The target is a GyrI-like small-molecule-binding domain-containing protein from Gammaproteobacteria; the chain shown may be one domain of it.

Target sequence: MKTTSLTGFGSIRSPIKIYIANRPPIDNYPTMQELRGMLPGEIDHIVRHTSNHWRKVFNVYAKFLFDWQAQTSNNVLTRWQDYREQALFQDNSVASLLFTPPQFDDATARFHIVAGKTYAASLNPPPLVWIDQYFALNREHQLIVSPYPDYRQLSNDRIMTLITLMKSVANPT

The binder is a 73-residue helical miniprotein, and the first baseline is this design.

Starting binder: SSKAKSLIKLAMDIFDVFKKYMAKRRARRAAAAAGGGDDDDDDDDDAADLGRSDSPVLPNFLKLLIKILLTQL

A model of the two together, with the target as the first chain:
Amino acid sequence: MKTTSLTGFGSIRSPIKIYIANRPPIDNYPTMQELRGMLPGEIDHIVRHTSNHWRKVFNVYAKFLFDWQAQTSNNVLTRWQDYREQALFQDNSVASLLFTPPQFDDATARFHIVAGKTYAASLNPPPLVWIDQYFALNREHQLIVSPYPDYRQLSNDRIMTLITLMKSVANPT
Amino acid sequence: SSKAKSLIKLAMDIFDVFKKYMAKRRARRAAAAAGGGDDDDDDDDDAADLGRSDSPVLPNFLKLLIKILLTQL
Repeated sequence: MKTTSLTGFGSIRSPIKIYIANRPPIDNYPTMQELRGMLPGEIDHIVRHTSNHWRKVFNVYAKFLFDWQAQTSNNVLTRWQDYREQALFQDNSVASLLFTPPQFDDATARFHIVAGKTYAASLNPPPLVWIDQYFALNREHQLIVSPYPDYRQLSNDRIMTLITLMKSVANPT
Repeated sequence: SSKAKSLIKLAMDIFDVFKKYMAKRRARRAAAAAGGGDDDDDDDDDAADLGRSDSPVLPNFLKLLIKILLTQL
């Protein structure tokens, strides 16, 4: 039996698993070996002490998940900026950002989203059907390959595409 | 048929995503027109959207919808 510990931000029970090839290059993040919810103020700390790369990552995912959650629940937050600070990748977040590869036998996962085609290719993924030059799917594993979370790659239009694809691979039950 | 009902429901759900997205674009443009320029962390893509036409959004969405429905078959 293969037992692989997950590393990243968020809850092990989150239904949305997002896989990214990079880590913030500060503090313990490069050698981190745990999965935990982010603390209030932790995203702001990373943004202030790294390049714009991580601000863009967190902003794109905040916009994406704010829009996704608004469709599935009564969300009291009205701005994605507040979602980034108060919910994104914390203990009760609907999504985890993982620095370890996908585990498709993870019963807690309802969606697997791999950030970027280069990272996805390195993972020897199951067969993919490319929808366009930006996105691919494997419906059997609820797997989506998306552009990397930079606003020029995973733009507002493509965030809408990602949400649409998630609905298309969701179980009808 | 059961397959046809399932595809219709999926298409309706996807159109709802598109309608909400277009409403959000319109709201951002209205807020910018009202002079909200004092925020300290605008997203670059949100700012760029203010200058973009809506004309390519619908055709691109329709291509996406067709592709998704084809992958359901």

The site on the target is mostly helical and chemically mixed. Basic residues R55, K56 and K63 lie toward one side, acidic D67 and D157 offer negative charge, and M160, I163, T164 and L165 form a largely nonpolar strip. Loop residues V129, I131, R139 and Y151 complete it. In the starting model, binder helix 1 covers the strip, helix 3 faces K63, Y151 and N156, and helix 4 runs over T161, T164 and I131. Everything here, structures and outcomes alike, is computed from predicted complexes and not measured.

The first mutant carries two edits, Y to W at position 21 and Q to W at position 72. Y21, in helix 1, packs against target N156, D157 and M160 and hydrogen-bonds to D157. Q72, near the end of helix 4, hydrogen-bonds to the backbone of S168. Predicted effect of the pair: unfavorable for binding, so the baseline stays. W21 still touches D157 and M160 and bonds to the backbone of N156, while W72 leaves S168 for R139 and P172. Tryptophan's larger ring may simply suit position 21 less well.

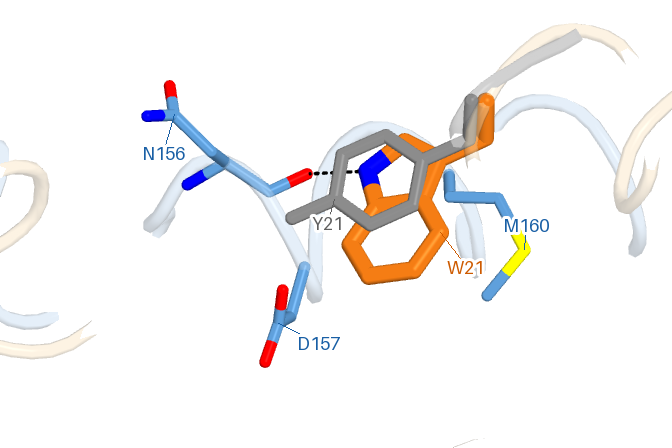
Y to W at position 21, with the old side chain in gray, the new one in orange and target residues N156, D157 and M160 in blue. Throughout, dashed lines are the polar contacts of just the one model drawn; only those that persist from model to model count as bonds in the text.

The next mutant combines Y21F, D45E, D46N and F61Y. In helix 3, D45 packs on Y151, S155 and N156 and hydrogen-bonds to N156, while D46 forms a salt bridge with K63 and a hydrogen bond to N156. F61, in helix 4, only grazes M160. Applied together, the four edits are predicted to yield a looser binder, and the baseline is kept. E45 keeps its packing but loses its hydrogen bonds, and N46 keeps only N156. Y61 gains packing and a hydrogen bond at T164, and D42 now pairs with R55. One likely cost is at position 46, where neutral asparagine cannot answer the charge of K63.

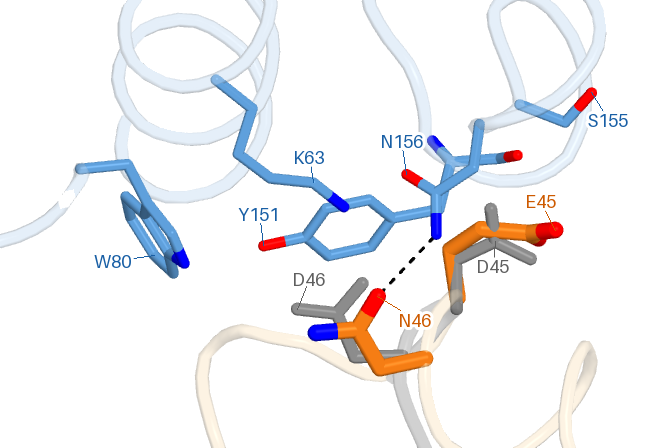
D to E at position 45 and D to N at position 46, near target residues K63, W80, Y151, S155 and N156.

Another mutant pairs Y21F with K to M at position 24. K24, one turn along helix 1 from Y21, forms a salt bridge with D67. The model expects this binder to be about as potent as the baseline, which remains in place. F21 still packs on N156, D157 and M160 without the hydrogen bonds, and M24 rests against D67. Nearby, R28 forms its own salt bridge with D67, which may compensate for the charge lost at 24.

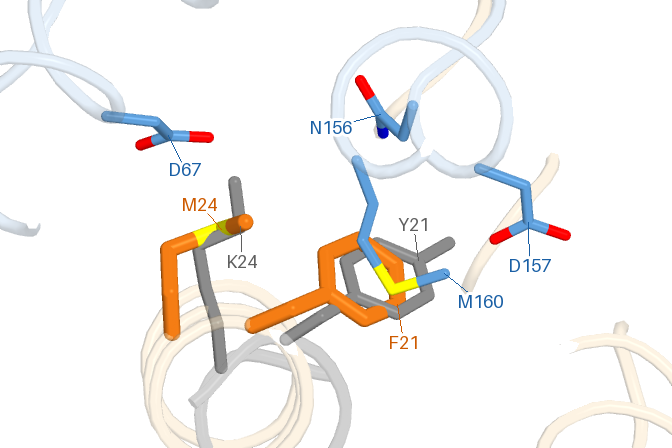
Y to F at position 21 and K to M at position 24, facing target residues D67, N156, D157 and M160.

Next come R to Q at position 25 and D to T at position 45. R25, in helix 1, forms a salt bridge with D157; D45 has the contacts already described. Modeling suggests that the double mutant loses affinity for the target, so neither edit is carried forward. Q25 has no steady contact, plausibly because a neutral side chain cannot pair with D157's charge. T45 hydrogen-bonds to K63 and packs on Y151. Around it, D44 gains a salt bridge with R55, but D43 lets go of K63 and D46 loses its bond to N156.

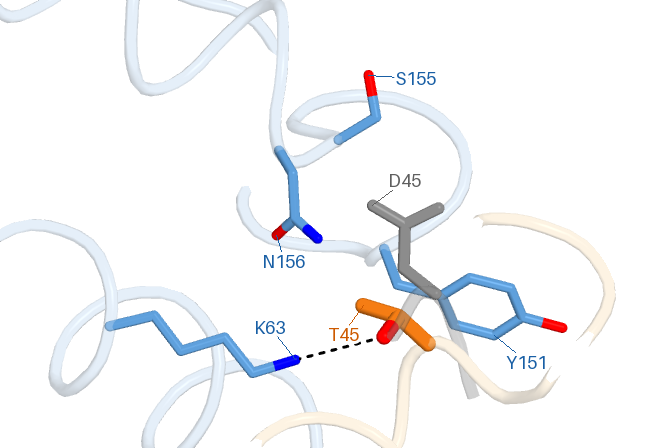
D to T at position 45, beside target residues K63, Y151, S155 and N156.

The following mutant has D41V, D45T, D49E and Q72R. D41, in helix 2, lies at the margin near N59, W80 and Q81. D49, in helix 3, hydrogen-bonds to N156, and Q72 to the backbone of S168. With these edits, contact with the target is predicted to strengthen, and all four join the baseline. T45 keeps its packing on Y151, S155 and N156, E49 keeps its hydrogen bond, and R72 keeps S168 while packing on R139 and P172, despite the like charge of R139. V41 touches nothing steadily. Elsewhere D44 pairs with R55 and A48 packs on Y151. Threonine may serve at 45 because the surface it packs on is uncharged, but no edit can be credited alone.

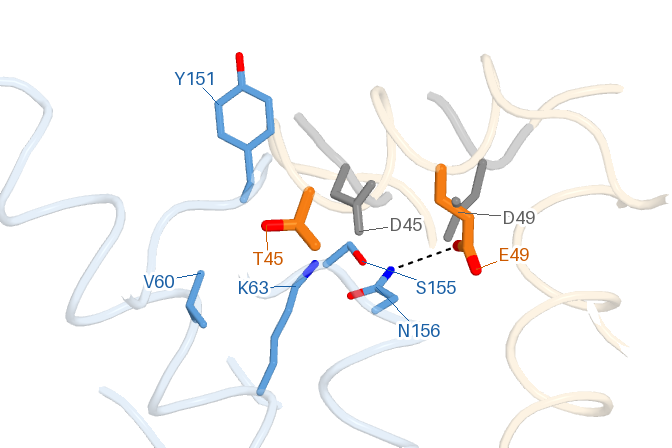
D to T at position 45 and D to E at position 49, with target residues V60, K63, Y151, S155 and N156.

On this new baseline, the next mutant has A to K at position 23 and T to L at position 71. A23, in helix 1, has no steady target contact; T71, in helix 4, hydrogen-bonds to R139. Predicted effect: favorable for binding, and both edits are carried forward. L71 now packs on V129, a plausible match of nonpolar with nonpolar. K23 still touches nothing, so the contacts do not reveal whether it contributes. E49 loses its hydrogen bond to N156.

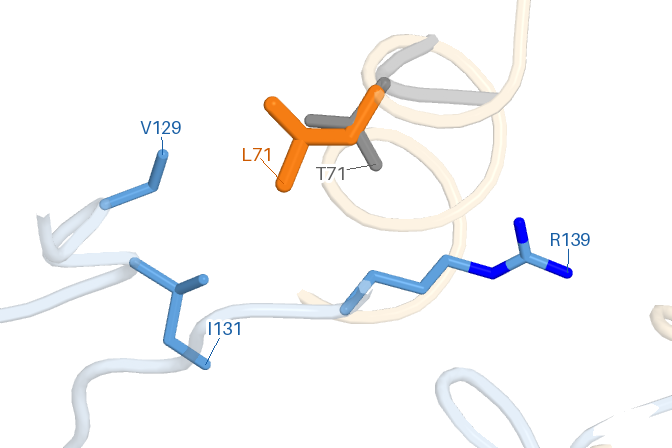
T to L at position 71, near target residues V129, I131 and R139.

D13E, F18V, Y21L and D39Y come next. D13 and D39 sit at the edge, near K167 and near R79 and Q81 respectively. F18 packs on M160, and Y21 on N156, D157 and M160. These edits are predicted to yield a much looser binder, and the baseline stands. The pose shifts. V18 only grazes M160 and T164, L21 moves to D67, M160 and I163, and D44 loses both R55 and Y151. Swapping two aromatic rings for smaller side chains probably leaves this surface less well covered.

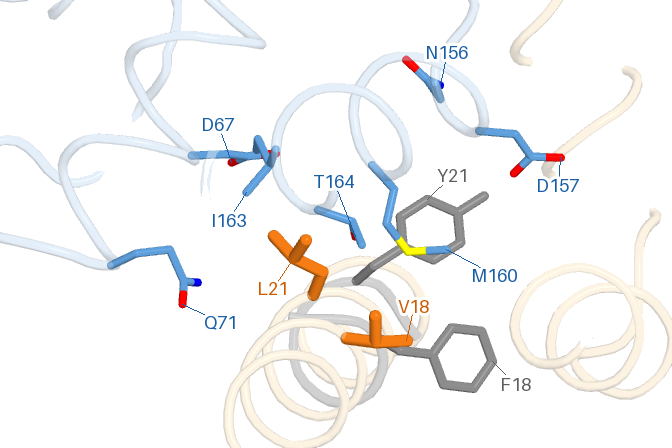
Y to L at position 21 and F to V at position 18, with target residues D67, Q71, N156, D157, M160, I163 and T164.

Now I to L at position 14 and F to Y at position 61. I14, in helix 1, packs on T164, and F61 packs on M160. The double mutant is modeled as equally potent, and the baseline is unchanged. L14 reaches K167 as well as T164, and Y61 adds packing and a hydrogen bond at T164. Both swaps preserve much of the original size and nonpolar character, which may be why so little changes.

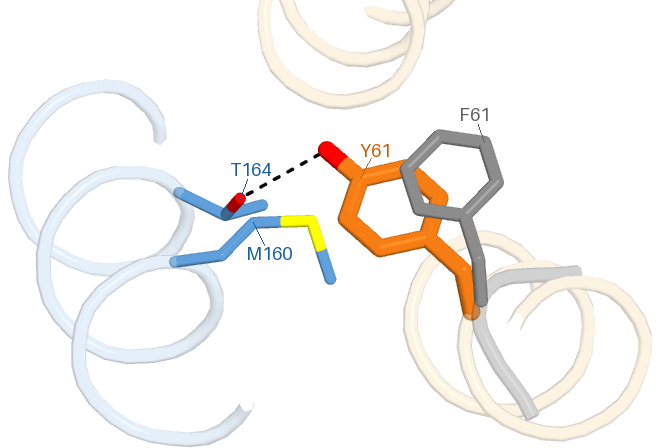
F to Y at position 61, beside target residues M160 and T164.

Another mutant joins D39E to K to P at position 67. K67, in helix 4, packs on I131. Modeling suggests that the binder loses a great deal of affinity, and the baseline stays. The prediction no longer places the binder reliably, so new contacts cannot be read. Proline disrupts helices, which makes K67P the likelier culprit, though it was not tested alone.

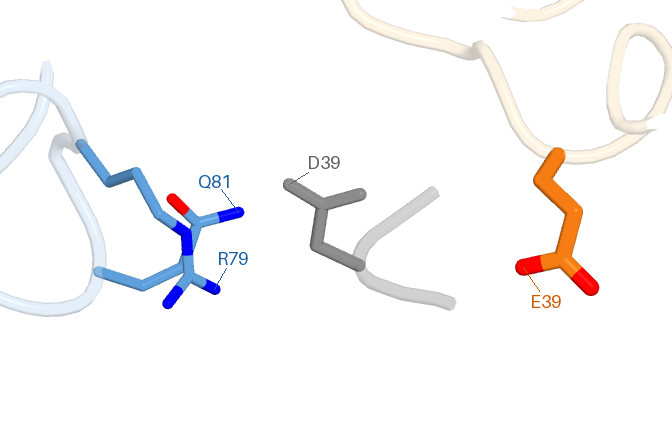
D to E at position 39, laid onto the earlier design's pose, near target residues R79 and Q81.

K67P returns in the next mutant with I14N, F61L and L64V. L64, in helix 4, packs on T161 and T164; the other three positions hold the contacts given above. Contact with the target is predicted to weaken severely, and none of the edits is kept. Again there is no dependable placement to interpret. The helix-breaking proline may be to blame, but polar N14 could also hurt.

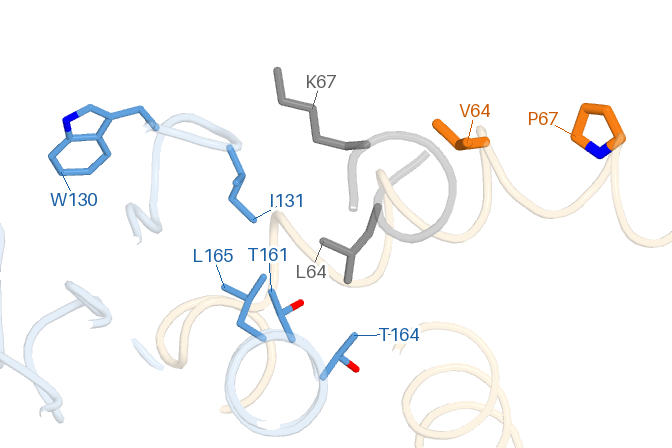
L to V at position 64 and K to P at position 67, laid onto the earlier design's pose, with target residues W130, I131, T161, T164 and L165.

The next mutant has K20S, K24Y, D43W and T45E. K20 lies near Q71, K24 pairs with D67, D43 now has no steady contact, and T45 bonds to K63 and packs on Y151. Predicted effect: unfavorable for binding; the baseline holds. Y24 only skims K63 and W80, and W43 finds no partner. E45 packs on Y151 and N156, and E49 regains its bond to N156. The lost charge opposite D67 is a reasonable suspect, since tyrosine cannot supply it.

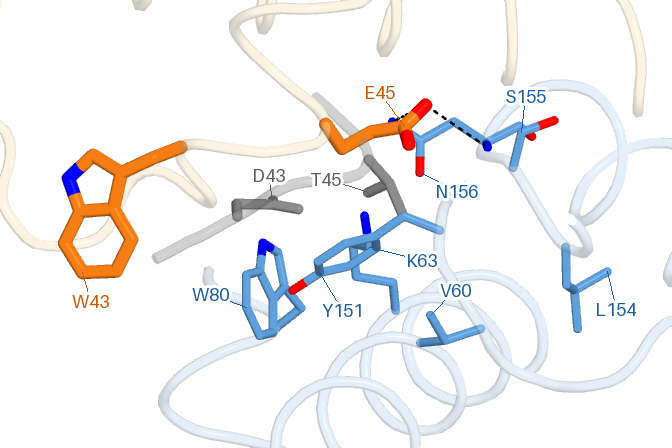
T to E at position 45 and D to W at position 43, near target residues V60, K63, W80, Y151, L154, S155 and N156.

I14L reappears alongside L to K at position 58, a helix 4 residue with no steady target contact. Together they are predicted to yield a far looser binder, and the baseline remains. The binder's placement is too uncertain to read. Because I14L was tolerated beside F61Y, suspicion falls on L58K, which puts a charge where a nonpolar side chain had been.

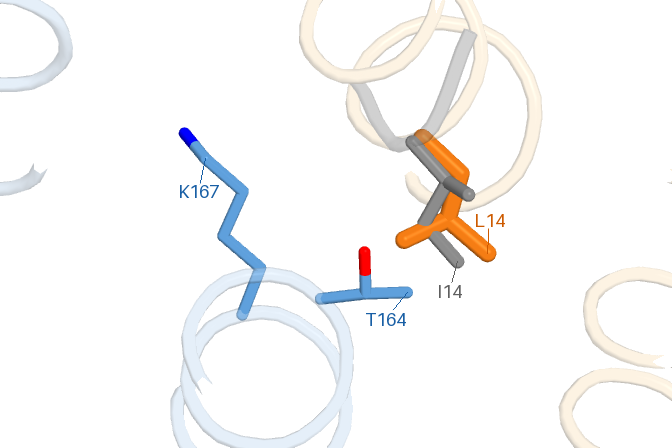
I to L at position 14, with target residues T164 and K167.

Next, D to M at position 44 and D to W at position 46. D44 forms a salt bridge with R55 and packs on Y151; D46 pairs with K63 and bonds to N156. The mutant is expected to be much less potent, so the baseline survives. M44 holds no steady contact and W46 merely packs on N156. Two uncharged side chains now face basic R55 and K63, a likely reason for the loss.

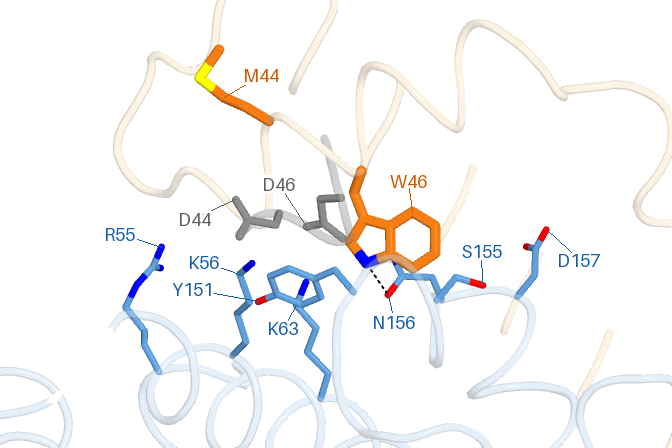
D to W at position 46 and D to M at position 44, among target residues R55, K56, K63, Y151, S155, N156 and D157.

Y21F then appears with D42W, K67Y and L71Y. D42, in helix 2, sits near R55 and N59, while L71 packs on V129. Modeling suggests a large loss of affinity, and the edits are dropped. No trustworthy arrangement emerges, so the contacts explain nothing directly. Y21F was tolerated earlier beside K24M, which points toward the other three without separating them.

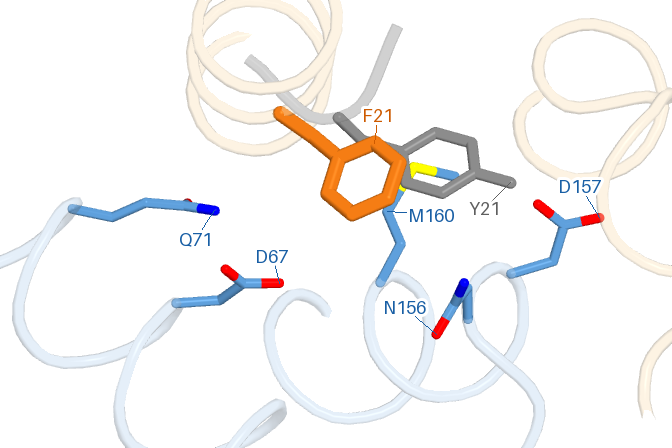
Y to F at position 21, facing target residues D67, Q71, N156, D157 and M160.

The next mutant carries F18P, R28Q, D46E and L71Q. R28, in helix 1, only brushes N156; F18, D46 and L71 hold M160, K63 with N156, and V129. Contact should weaken greatly, according to the prediction, and the baseline is retained. The binding arrangement is unresolved. Proline within helix 1 is a plausible cause, but the other edits may add to it.

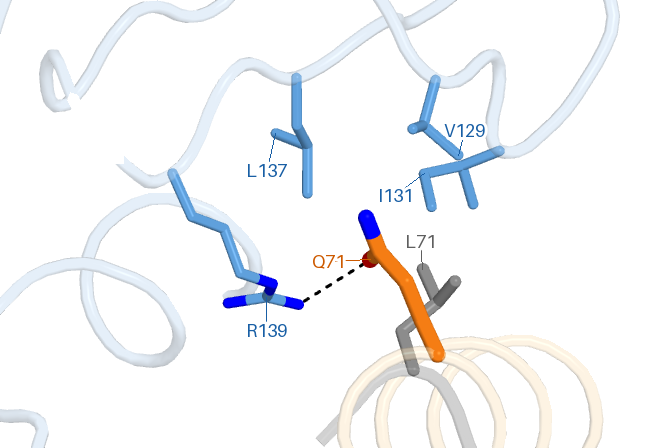
L to Q at position 71, near target residues V129, I131, L137 and R139.

Last come L10A, Y21A, K24S and D42G. L10, in helix 1, packs on S168, and the contacts of the other three are as before. Predicted effect: strongly unfavorable for binding, with no reliable placement. Each edit shortens a side chain, so helix 1 probably has too little left to hold the surface.

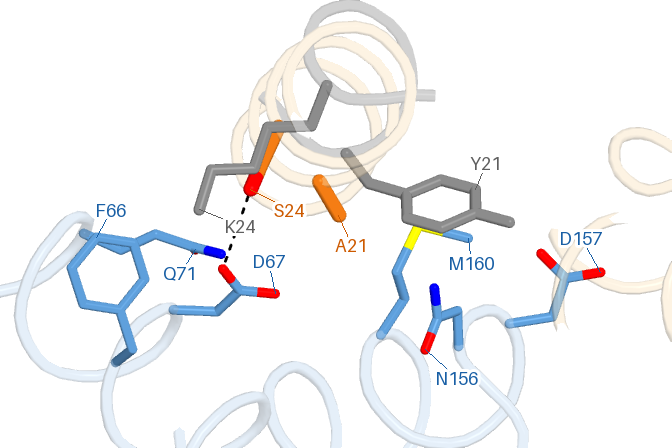
Y to A at position 21 and K to S at position 24, with target residues F66, D67, Q71, N156, D157 and M160.

The best design overall is therefore the baseline set by A23K and T71L, on top of D41V, D45T, D49E and Q72R.

Final binder: SSKAKSLIKLAMDIFDVFKKYMKKRRARRAAAAAGGGDDDVDDDTDAAELGRSDSPVLPNFLKLLIKILLLRL

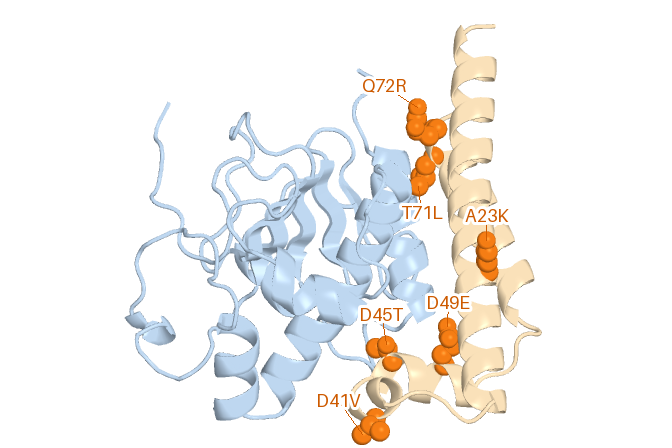
The whole final complex, with the target in pale blue, the binder in pale orange and the side chains that differ from the start as orange spheres.

For this target, the predictions favor a nonpolar helix 1 face, with L10, I14, V17 and F18 along M160 to S168. Position 21 wants an aromatic ring: phenylalanine can pass, whereas tryptophan, leucine and alanine all appear in weaker mutants. Position 24 suits a positive charge opposite D67, though methionine was tolerated when R28 could take over. In helix 3, acids at 44 and 46 answer R55 and K63, and every mutant that changed D46 fared worse, always in company. Threonine at 45 is compatible with the best design, while glutamate there came only with losses. In helix 4, F61, L64 and I68 supply nonpolar packing, leucine at 71 meets V129, and arginine at 72 keeps its bond to S168. Avoid proline inside the helices, uncharged replacements for the key acids, and a charge at 58, remembering that most of these lessons come from edits made together.